The target surface covered here is a helical face together with a neighboring strand and loop, where aromatic and aliphatic side chains lie among polar and charged ones. It belongs to a DUF3316 domain-containing protein from Vibrio, and the binder is a 94-residue miniprotein. All structures and binding changes come from computer prediction, with nothing measured at the bench.

Target sequence: MKRLLNLKTLLTITAASLSSMAFAGGYQWTTDEKTIEGHVVSSKAAAYREGLNMIMYFENLDSRQLSRFLTSQTDEADRSSVSIEDATVFVDEYLKRNGDIVYQPIMNVSYSYRSLISPDRQ

Starting binder sequence: DLKKAFKQLKKEVKLEISDKEAYSKKQIKAYKKLLKAIEKGEKEYKGEDEVTIPVKDSDGEEHEFTLTDSASSPESIAIRVFADFFTKVLKKYQ

Predicted starting complex, target first:
Amino acid sequence: MKRLLNLKTLLTITAASLSSMAFAGGYQWTTDEKTIEGHVVSSKAAAYREGLNMIMYFENLDSRQLSRFLTSQTDEADRSSVSIEDATVFVDEYLKRNGDIVYQPIMNVSYSYRSLISPDRQ
Amino acid sequence: DLKKAFKQLKKEVKLEISDKEAYSKKQIKAYKKLLKAIEKGEKEYKGEDEVTIPVKDSDGEEHEFTLTDSASSPESIAIRVFADFFTKVLKKYQ
């Protein structure tokens, strides 16, 4: 429920909900996005390298491991169905008050999973 | 405050260690070394906004892993450490 206070996260949830309702049967498909922040560093190259490392880590995970990070507040998610649709990194550049320019890699993970039927329409 | 991040990181590393089917024996050994370093860092933690945890891999190579207190959730902090650890240590033991 909570943990989805980001405007980008809120927008993604709305779109995923519409897509999920298109599937019938005993399951509900959800597509969602999660934003994962890396370290604030003083080098743009270091920020991109960390971002790449985060992508490579996630791409090496199986569905159950992905579920721990992406659907950790899982009500009845099918842990074996979790998969990455896309993972991208952009690097935010910040000018701090003291004049320092710093960089932060931001990974946006788009993922999908199936949920067990909920009579209450979750 | 990194207290919650240390707790989350410990929890996640213990889960990785328990998942023997996902990792080689060398990778599990590396995770156990990471866990010991995390536990030591947690025990010595004095409220700093950034902590660097030194870890020595099976080949004797030293690596440093950083926990940084930011607006990020404890989960995000843990993921940053895991991604770095995977790239520097685990990947070569596959």

Each design makes one or two replacements in the best design so far and is compared with it. The starting binder holds that place at first, although the prediction cannot position it reliably on the target.

The first design makes A83M in the binder's third helix, where the alanine has no contacts that can be trusted yet. Predicted binding is reduced. The longer methionine leaves the placement uncertain, so there is no structural explanation to offer.

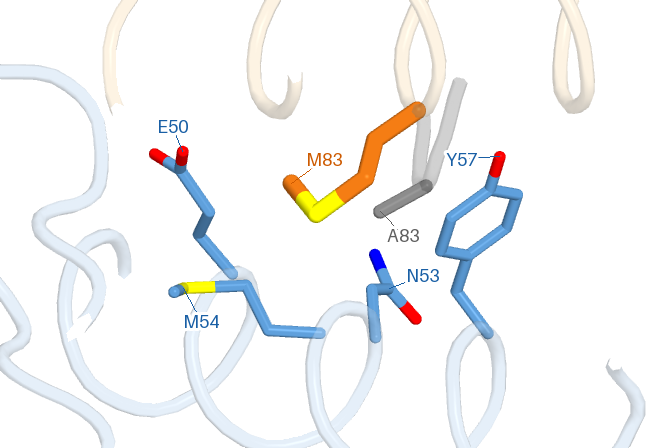
A83M near target E50, N53, M54 and Y57, with the old side chain gray, the new one orange and target residues blue. Throughout, dashed lines are the polar contacts of just the one model drawn; a bond that most other predictions lack is treated as absent in the text.

I79M, one turn earlier in that helix, exchanges a branched side chain, also without known partners, for a flexible one. This design is predicted to bind more weakly. It too lacks a dependable pose, and the isoleucine stays.

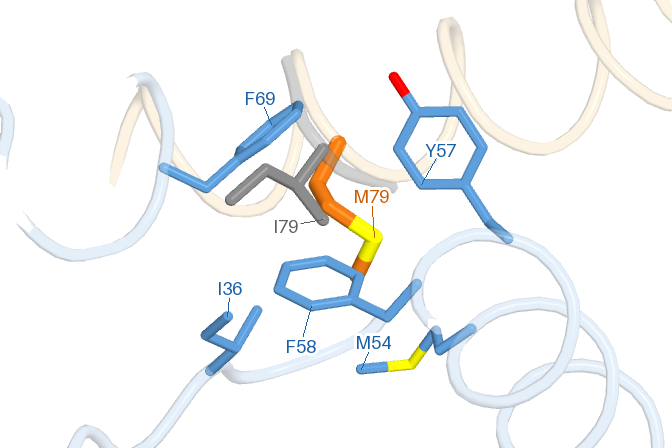
I79M with target I36, M54, Y57, F58 and F69.

F82W+Q94H enlarges an aromatic residue in the third helix and changes the binder's C-terminal residue, neither of which has established contacts. The pair underperforms in silico. The complex remains unresolved, and the two effects cannot be separated.

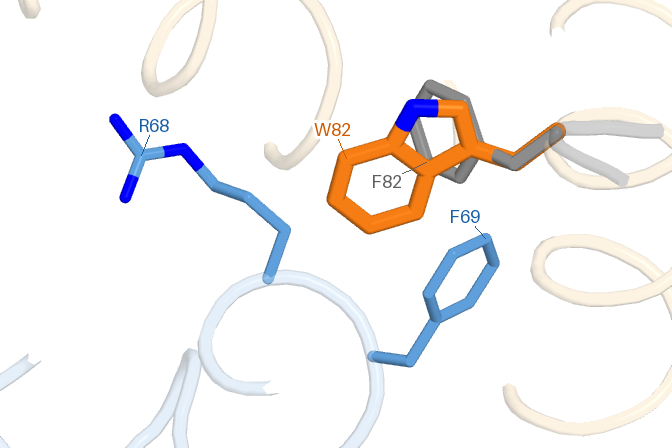
F82W near target R68 and F69, with the old binder laid onto the new pose.

T87R puts a long, positively charged side chain in place of a small polar one whose partners are likewise unknown. Predicted binding is reduced. With no reliable pose for the arginine either, the cause is unclear.

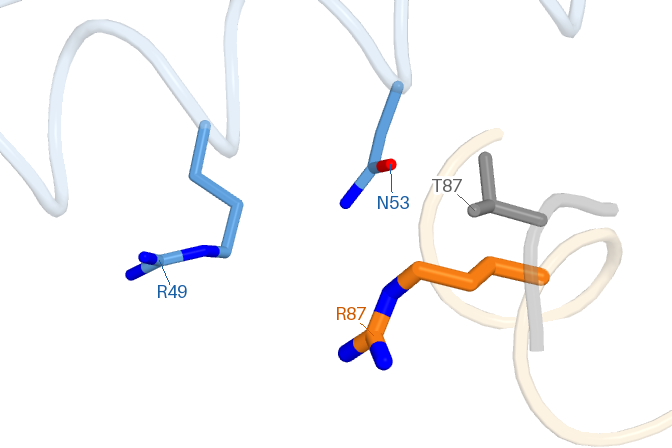
T87R with target R49 and N53.

D84E lengthens an acidic side chain in the third helix by one methylene group, again at a position with no assignable contacts. The design is predicted to bind far more tightly and becomes the best design so far. The binder now has a defined pose, yet E84 makes no consistent contact with the target. Glutamate suits helices better than aspartate does, so it may help indirectly, by steadying the helix that meets the target.

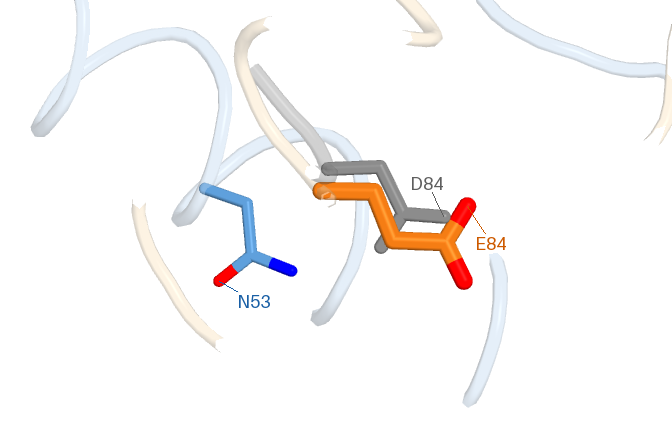
D84E with target N53.

With E84 carried forward, the next design is F86S+T87Q. Binder F86 rests against target Y57 and N60, while binder T87 lies against target N53 and hydrogen-bonds to it. The pair is predicted to bind more weakly. S86 only grazes Y57, and Q87 touches N53 without the hydrogen bond. Hydrogen bonds from binder S72 to target E37 and from binder Q94 to target N60 also disappear. Losing the aromatic surface is a plausible cause, though either replacement could be responsible.

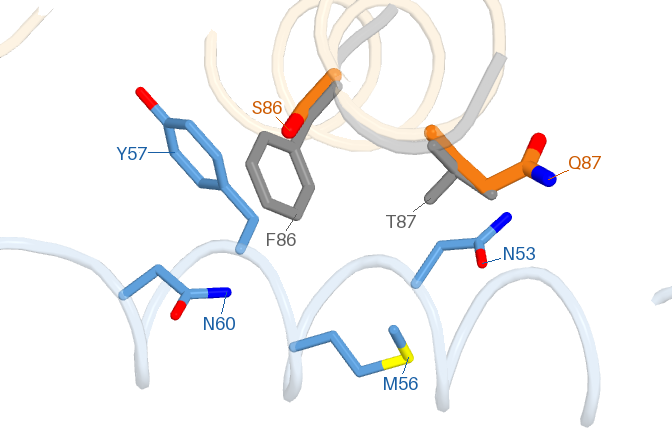
F86S+T87Q with target N53, M56, Y57 and N60.

S76A removes the hydroxyl from a third-helix serine that lightly brushes I36 and E37 on the target's strand. Predicted binding is reduced. The alanine keeps only a faint contact with I36, which suggests that a polar group able to reach toward E37 is useful here.

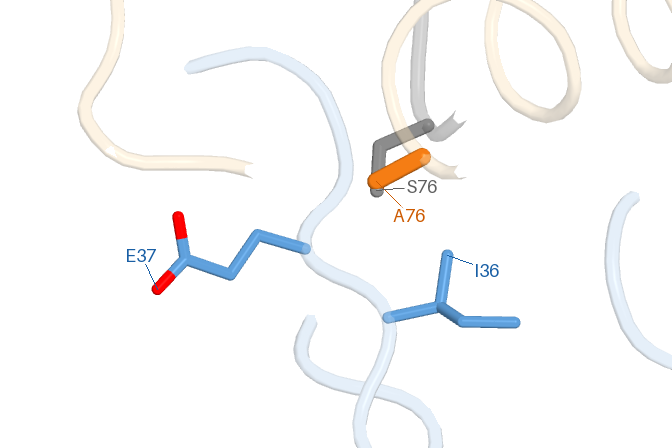
S76A with target I36 and E37.

S72H alters a binder loop residue whose serine hydrogen-bonds to target E37. The design underperforms in silico by a wide margin, and the pose becomes unreliable. A histidine ring probably cannot reproduce the short-range bond of a small hydroxyl, and it may also distort the loop.

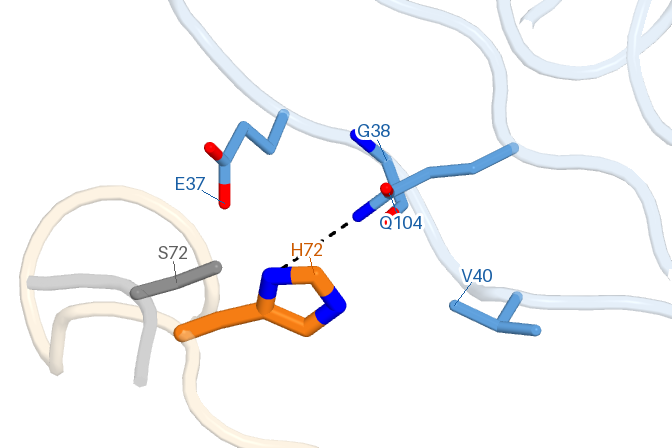
S72H with target E37, G38, V40 and Q104.

S76N+F86W returns to the serine that brushes target I36 and E37 and the phenylalanine that rests on target Y57 and N60. Predicted binding is improved, and both replacements enter the best design so far. N76 sits firmly against I36 and E37 and hydrogen-bonds to the E37 backbone, while W86 extends its contacts to target M56. Meanwhile, target N53 loses its packing with binder A83 and its hydrogen bond with binder T87. The amide's reach and the broader ring could both outweigh those losses, but neither can be credited alone.

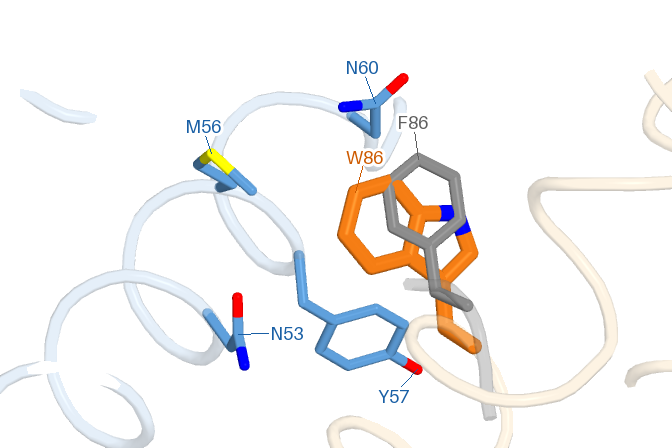
F86W with target N53, M56, Y57 and N60.

The next pair is R80Q+F82M. Binder R80 hydrogen-bonds to the backbone of target E37 and G38 and lies against G38 and H39, and binder F82 touches target Y57. This design outperforms in silico, so both replacements are kept. Q80 and M82 preserve those same contacts, and binder E12 newly leans on target F69. Evidently a neutral amide can serve these backbone groups, and contact with Y57 needs no ring at position 82. The contacts do not reveal which replacement brings the gain.

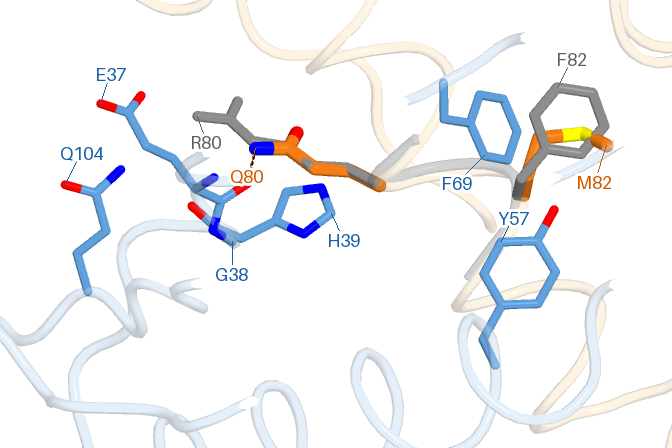
R80Q+F82M with target E37, G38, H39, Y57, F69 and Q104.

E16Q+Q80D changes two separate polar sites. E16, in the binder's first helix, forms a salt bridge with target R68 and a hydrogen bond with target Q65, while binder Q80 holds the backbone of target E37 and G38. Predicted binding is sharply reduced, and no trustworthy pose remains. Q16 lacks the charge for a salt bridge, and D80 cannot donate side-chain hydrogen bonds and could be repelled by E37. Either might be enough to explain the result.

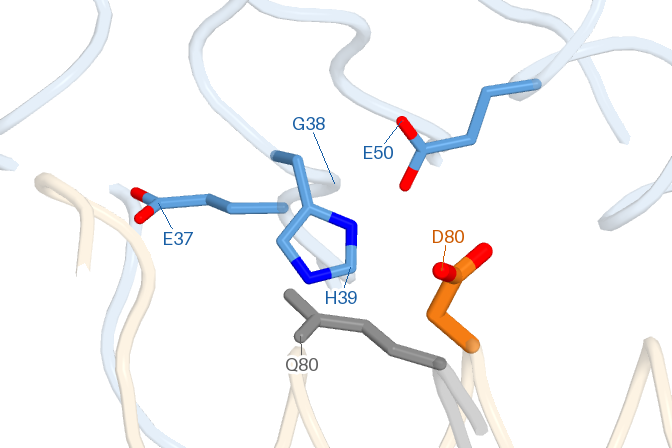
Q80D with target E37, G38, H39 and E50.

W86L replaces the tryptophan that spreads across target M56, Y57 and N60. The design is predicted to bind much more weakly, and its placement becomes uncertain. Leucine is hydrophobic but smaller and not flat. Taken with the earlier serine, phenylalanine and tryptophan designs, this suggests that the patch favors a broad aromatic face.

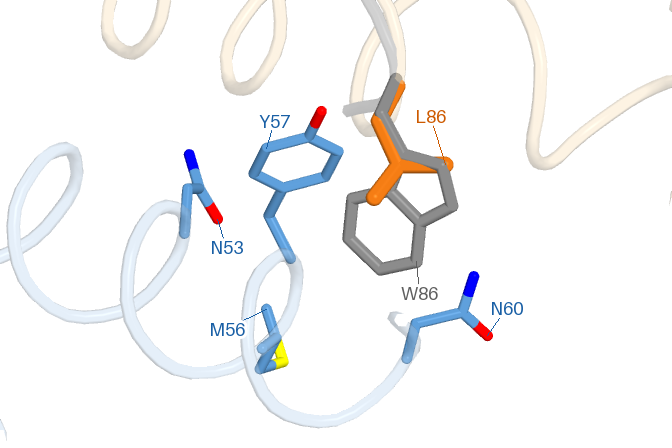
W86L with target N53, M56, Y57 and N60, the variant laid onto the earlier design's pose.

E16S+I79M changes the glutamate that engages target Q65 and R68, along with the isoleucine now seen nestled among target I36, F58 and F69. It underperforms heavily in silico and has no dependable pose. Serine gives up the charge pairing, and methionine may fit the hydrophobic cluster less snugly. I79M alone also reduced predicted binding in the starting binder, but its share of this larger loss is unknown.

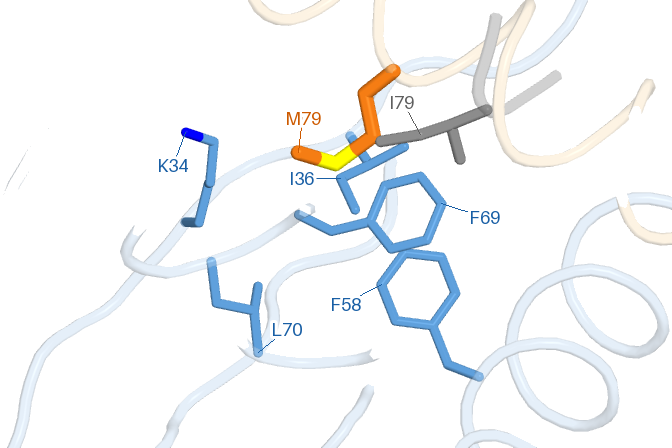
I79M with target K34, I36, F58, F69 and L70.

A83F places a ring where the binder's alanine methyl meets target M54 and Y57. Predicted binding is greatly reduced, and the binder can no longer be placed with confidence. The helices probably approach too closely here to admit a large side chain, which would also fit the earlier result with methionine.

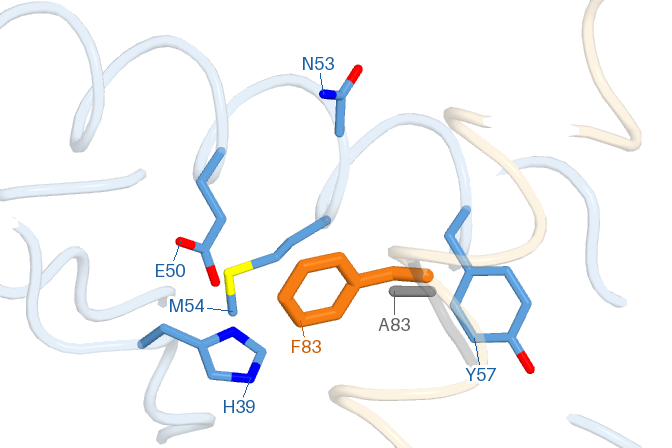
A83F with target H39, E50, N53, M54 and Y57.

T87V swaps a hydroxyl for a methyl on the threonine that now simply packs against target N53. The design is predicted to bind far more weakly. Valine still touches N53, but the binder shifts on the target. The local contacts do not explain so large an effect. Since arginine and glutamine also appeared in designs with reduced predicted binding, the position may need both small size and polarity.

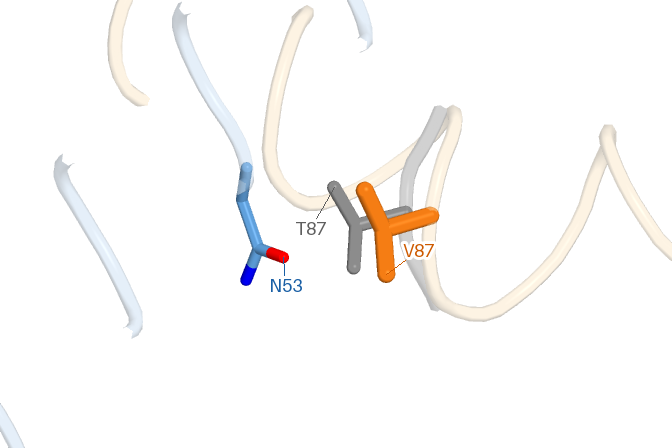
T87V with target N53.

E16D shortens the acidic side chain that pairs with target R68 and hydrogen-bonds to target Q65. Predicted binding is improved, and D16 joins the best design so far. The salt bridge survives while the bond to Q65 is lost, suggesting that the charge matters more than that bond. A shorter side chain may pay less for being held still, although the contacts alone do not account for the gain.

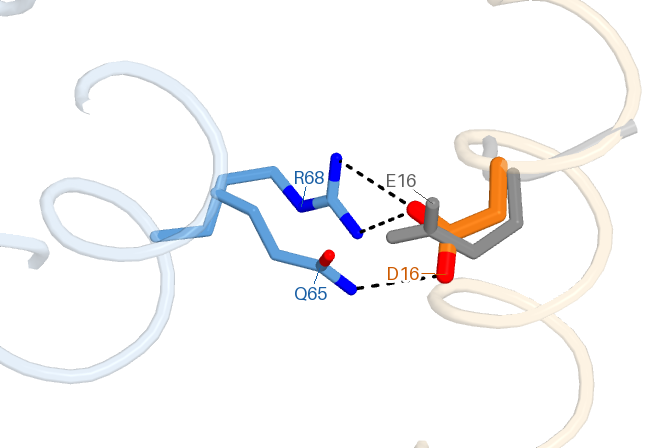
E16D with target Q65 and R68.

D16G+I79A trims both the aspartate paired with target R68 and the isoleucine set among target I36, F58 and F69. The pair underperforms markedly in silico, with no reliable pose. It removes a charge and a good deal of hydrophobic surface at once, and glycine may loosen the first helix, so the loss cannot be assigned to one site.

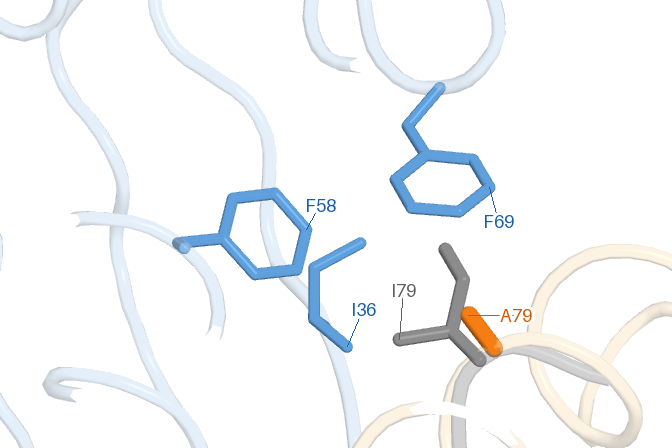
I79A with target I36, F58 and F69, the variant laid onto the earlier design's pose.

I79Y changes only the isoleucine that contacts target I36, F58 and F69. This design is predicted to bind much more weakly. Tyrosine touches I36 and F69 but misses F58, while binder N76 loses its packing on target I36 and binder A83 loses its packing on target M54. The bulky ring seems to prop the helix away from the surface. Together with the methionine and alanine designs, this points to a site that selects for shape as well as hydrophobicity.

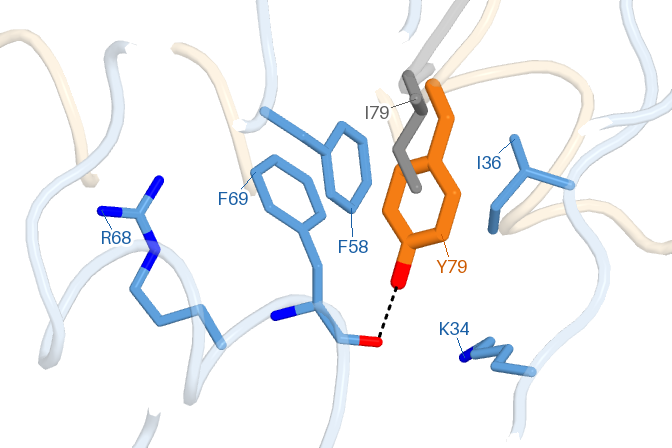
I79Y with target K34, I36, F58, R68 and F69.

A83G removes the methyl that lies against target M54 and Y57. Predicted binding is strongly reduced. Glycine only skims target N53, M54 and Y57, and other contacts rearrange. Binder D16 gains a hydrogen bond to target Y57, and binder S72 trades its bond to the target's E37 side chain for bonds to the E37 and G38 backbone. Binder T66 loses its backbone hydrogen bond to target H39, and binder N76 no longer packs on E37. Glycine probably leaves a gap and weakens the helix, so alanine appears to sit between too little bulk and too much.

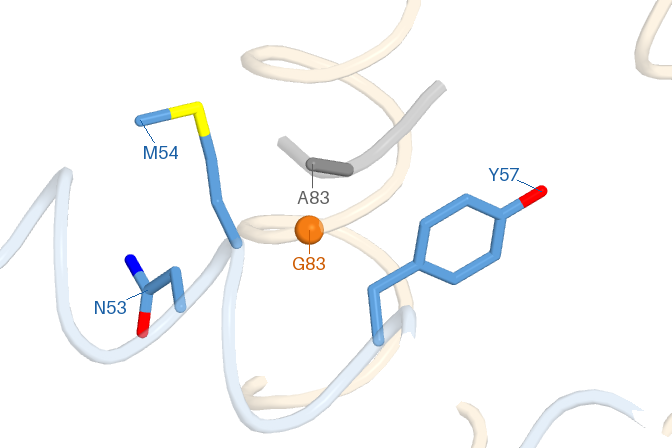
A83G with target N53, M54 and Y57.

The best design overall carries E16D+S76N+R80Q+F82M+D84E+F86W. It is predicted to bind far more tightly than the starting binder, with a confidently modelled interface.

Final binder sequence: DLKKAFKQLKKEVKLDISDKEAYSKKQIKAYKKLLKAIEKGEKEYKGEDEVTIPVKDSDGEEHEFTLTDSASSPENIAIQVMAEFWTKVLKKYQ

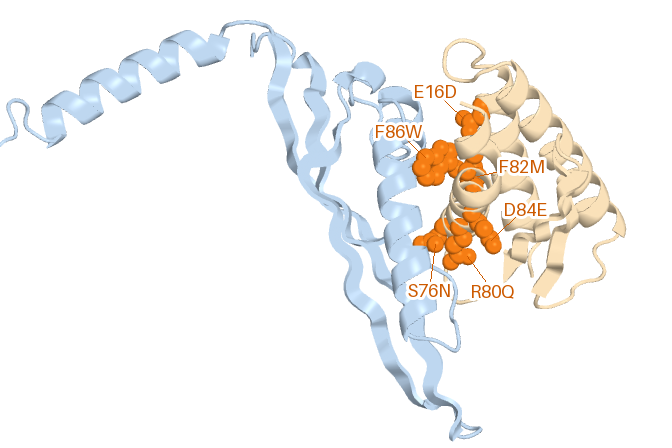
The whole final complex, with the target pale blue, the binder pale orange and side chains that differ from the start as orange spheres.

For this target, the predictions favor a binder helix with closely fitted hydrophobic side chains: a branched isoleucine at 79 among target I36, F58 and F69, an alanine at 83 against target M54 and Y57, and a broad aromatic at 86 over target M56, Y57 and N60. Methionine at 82 adds contact with Y57, and threonine is preferred at 87 beside target N53. Glutamate at 84 is favored despite having no steady partner.

Along the target's strand and loop, the predictions favor a small hydroxyl at binder position 72 for target E37, and amides at 76 and 80 for the backbone around E37 and G38. The backbone of binder T66 also bonds to target H39. Target R68 calls for negative charge, best supplied at position 16 by aspartate. Binder E12 and L15 also engage R68, and binder Y23 hydrogen-bonds to target Q65. Binder D19 lies near the like charge of target D62, a possible weakness that remains untested.

The predictions argue against growing or shrinking position 83, reshaping 79, shrinking 86, and putting a ring at 72 or valine at 87. Neutralizing 16 and making 80 acidic also look unfavorable, though those replacements were tested only in pairs.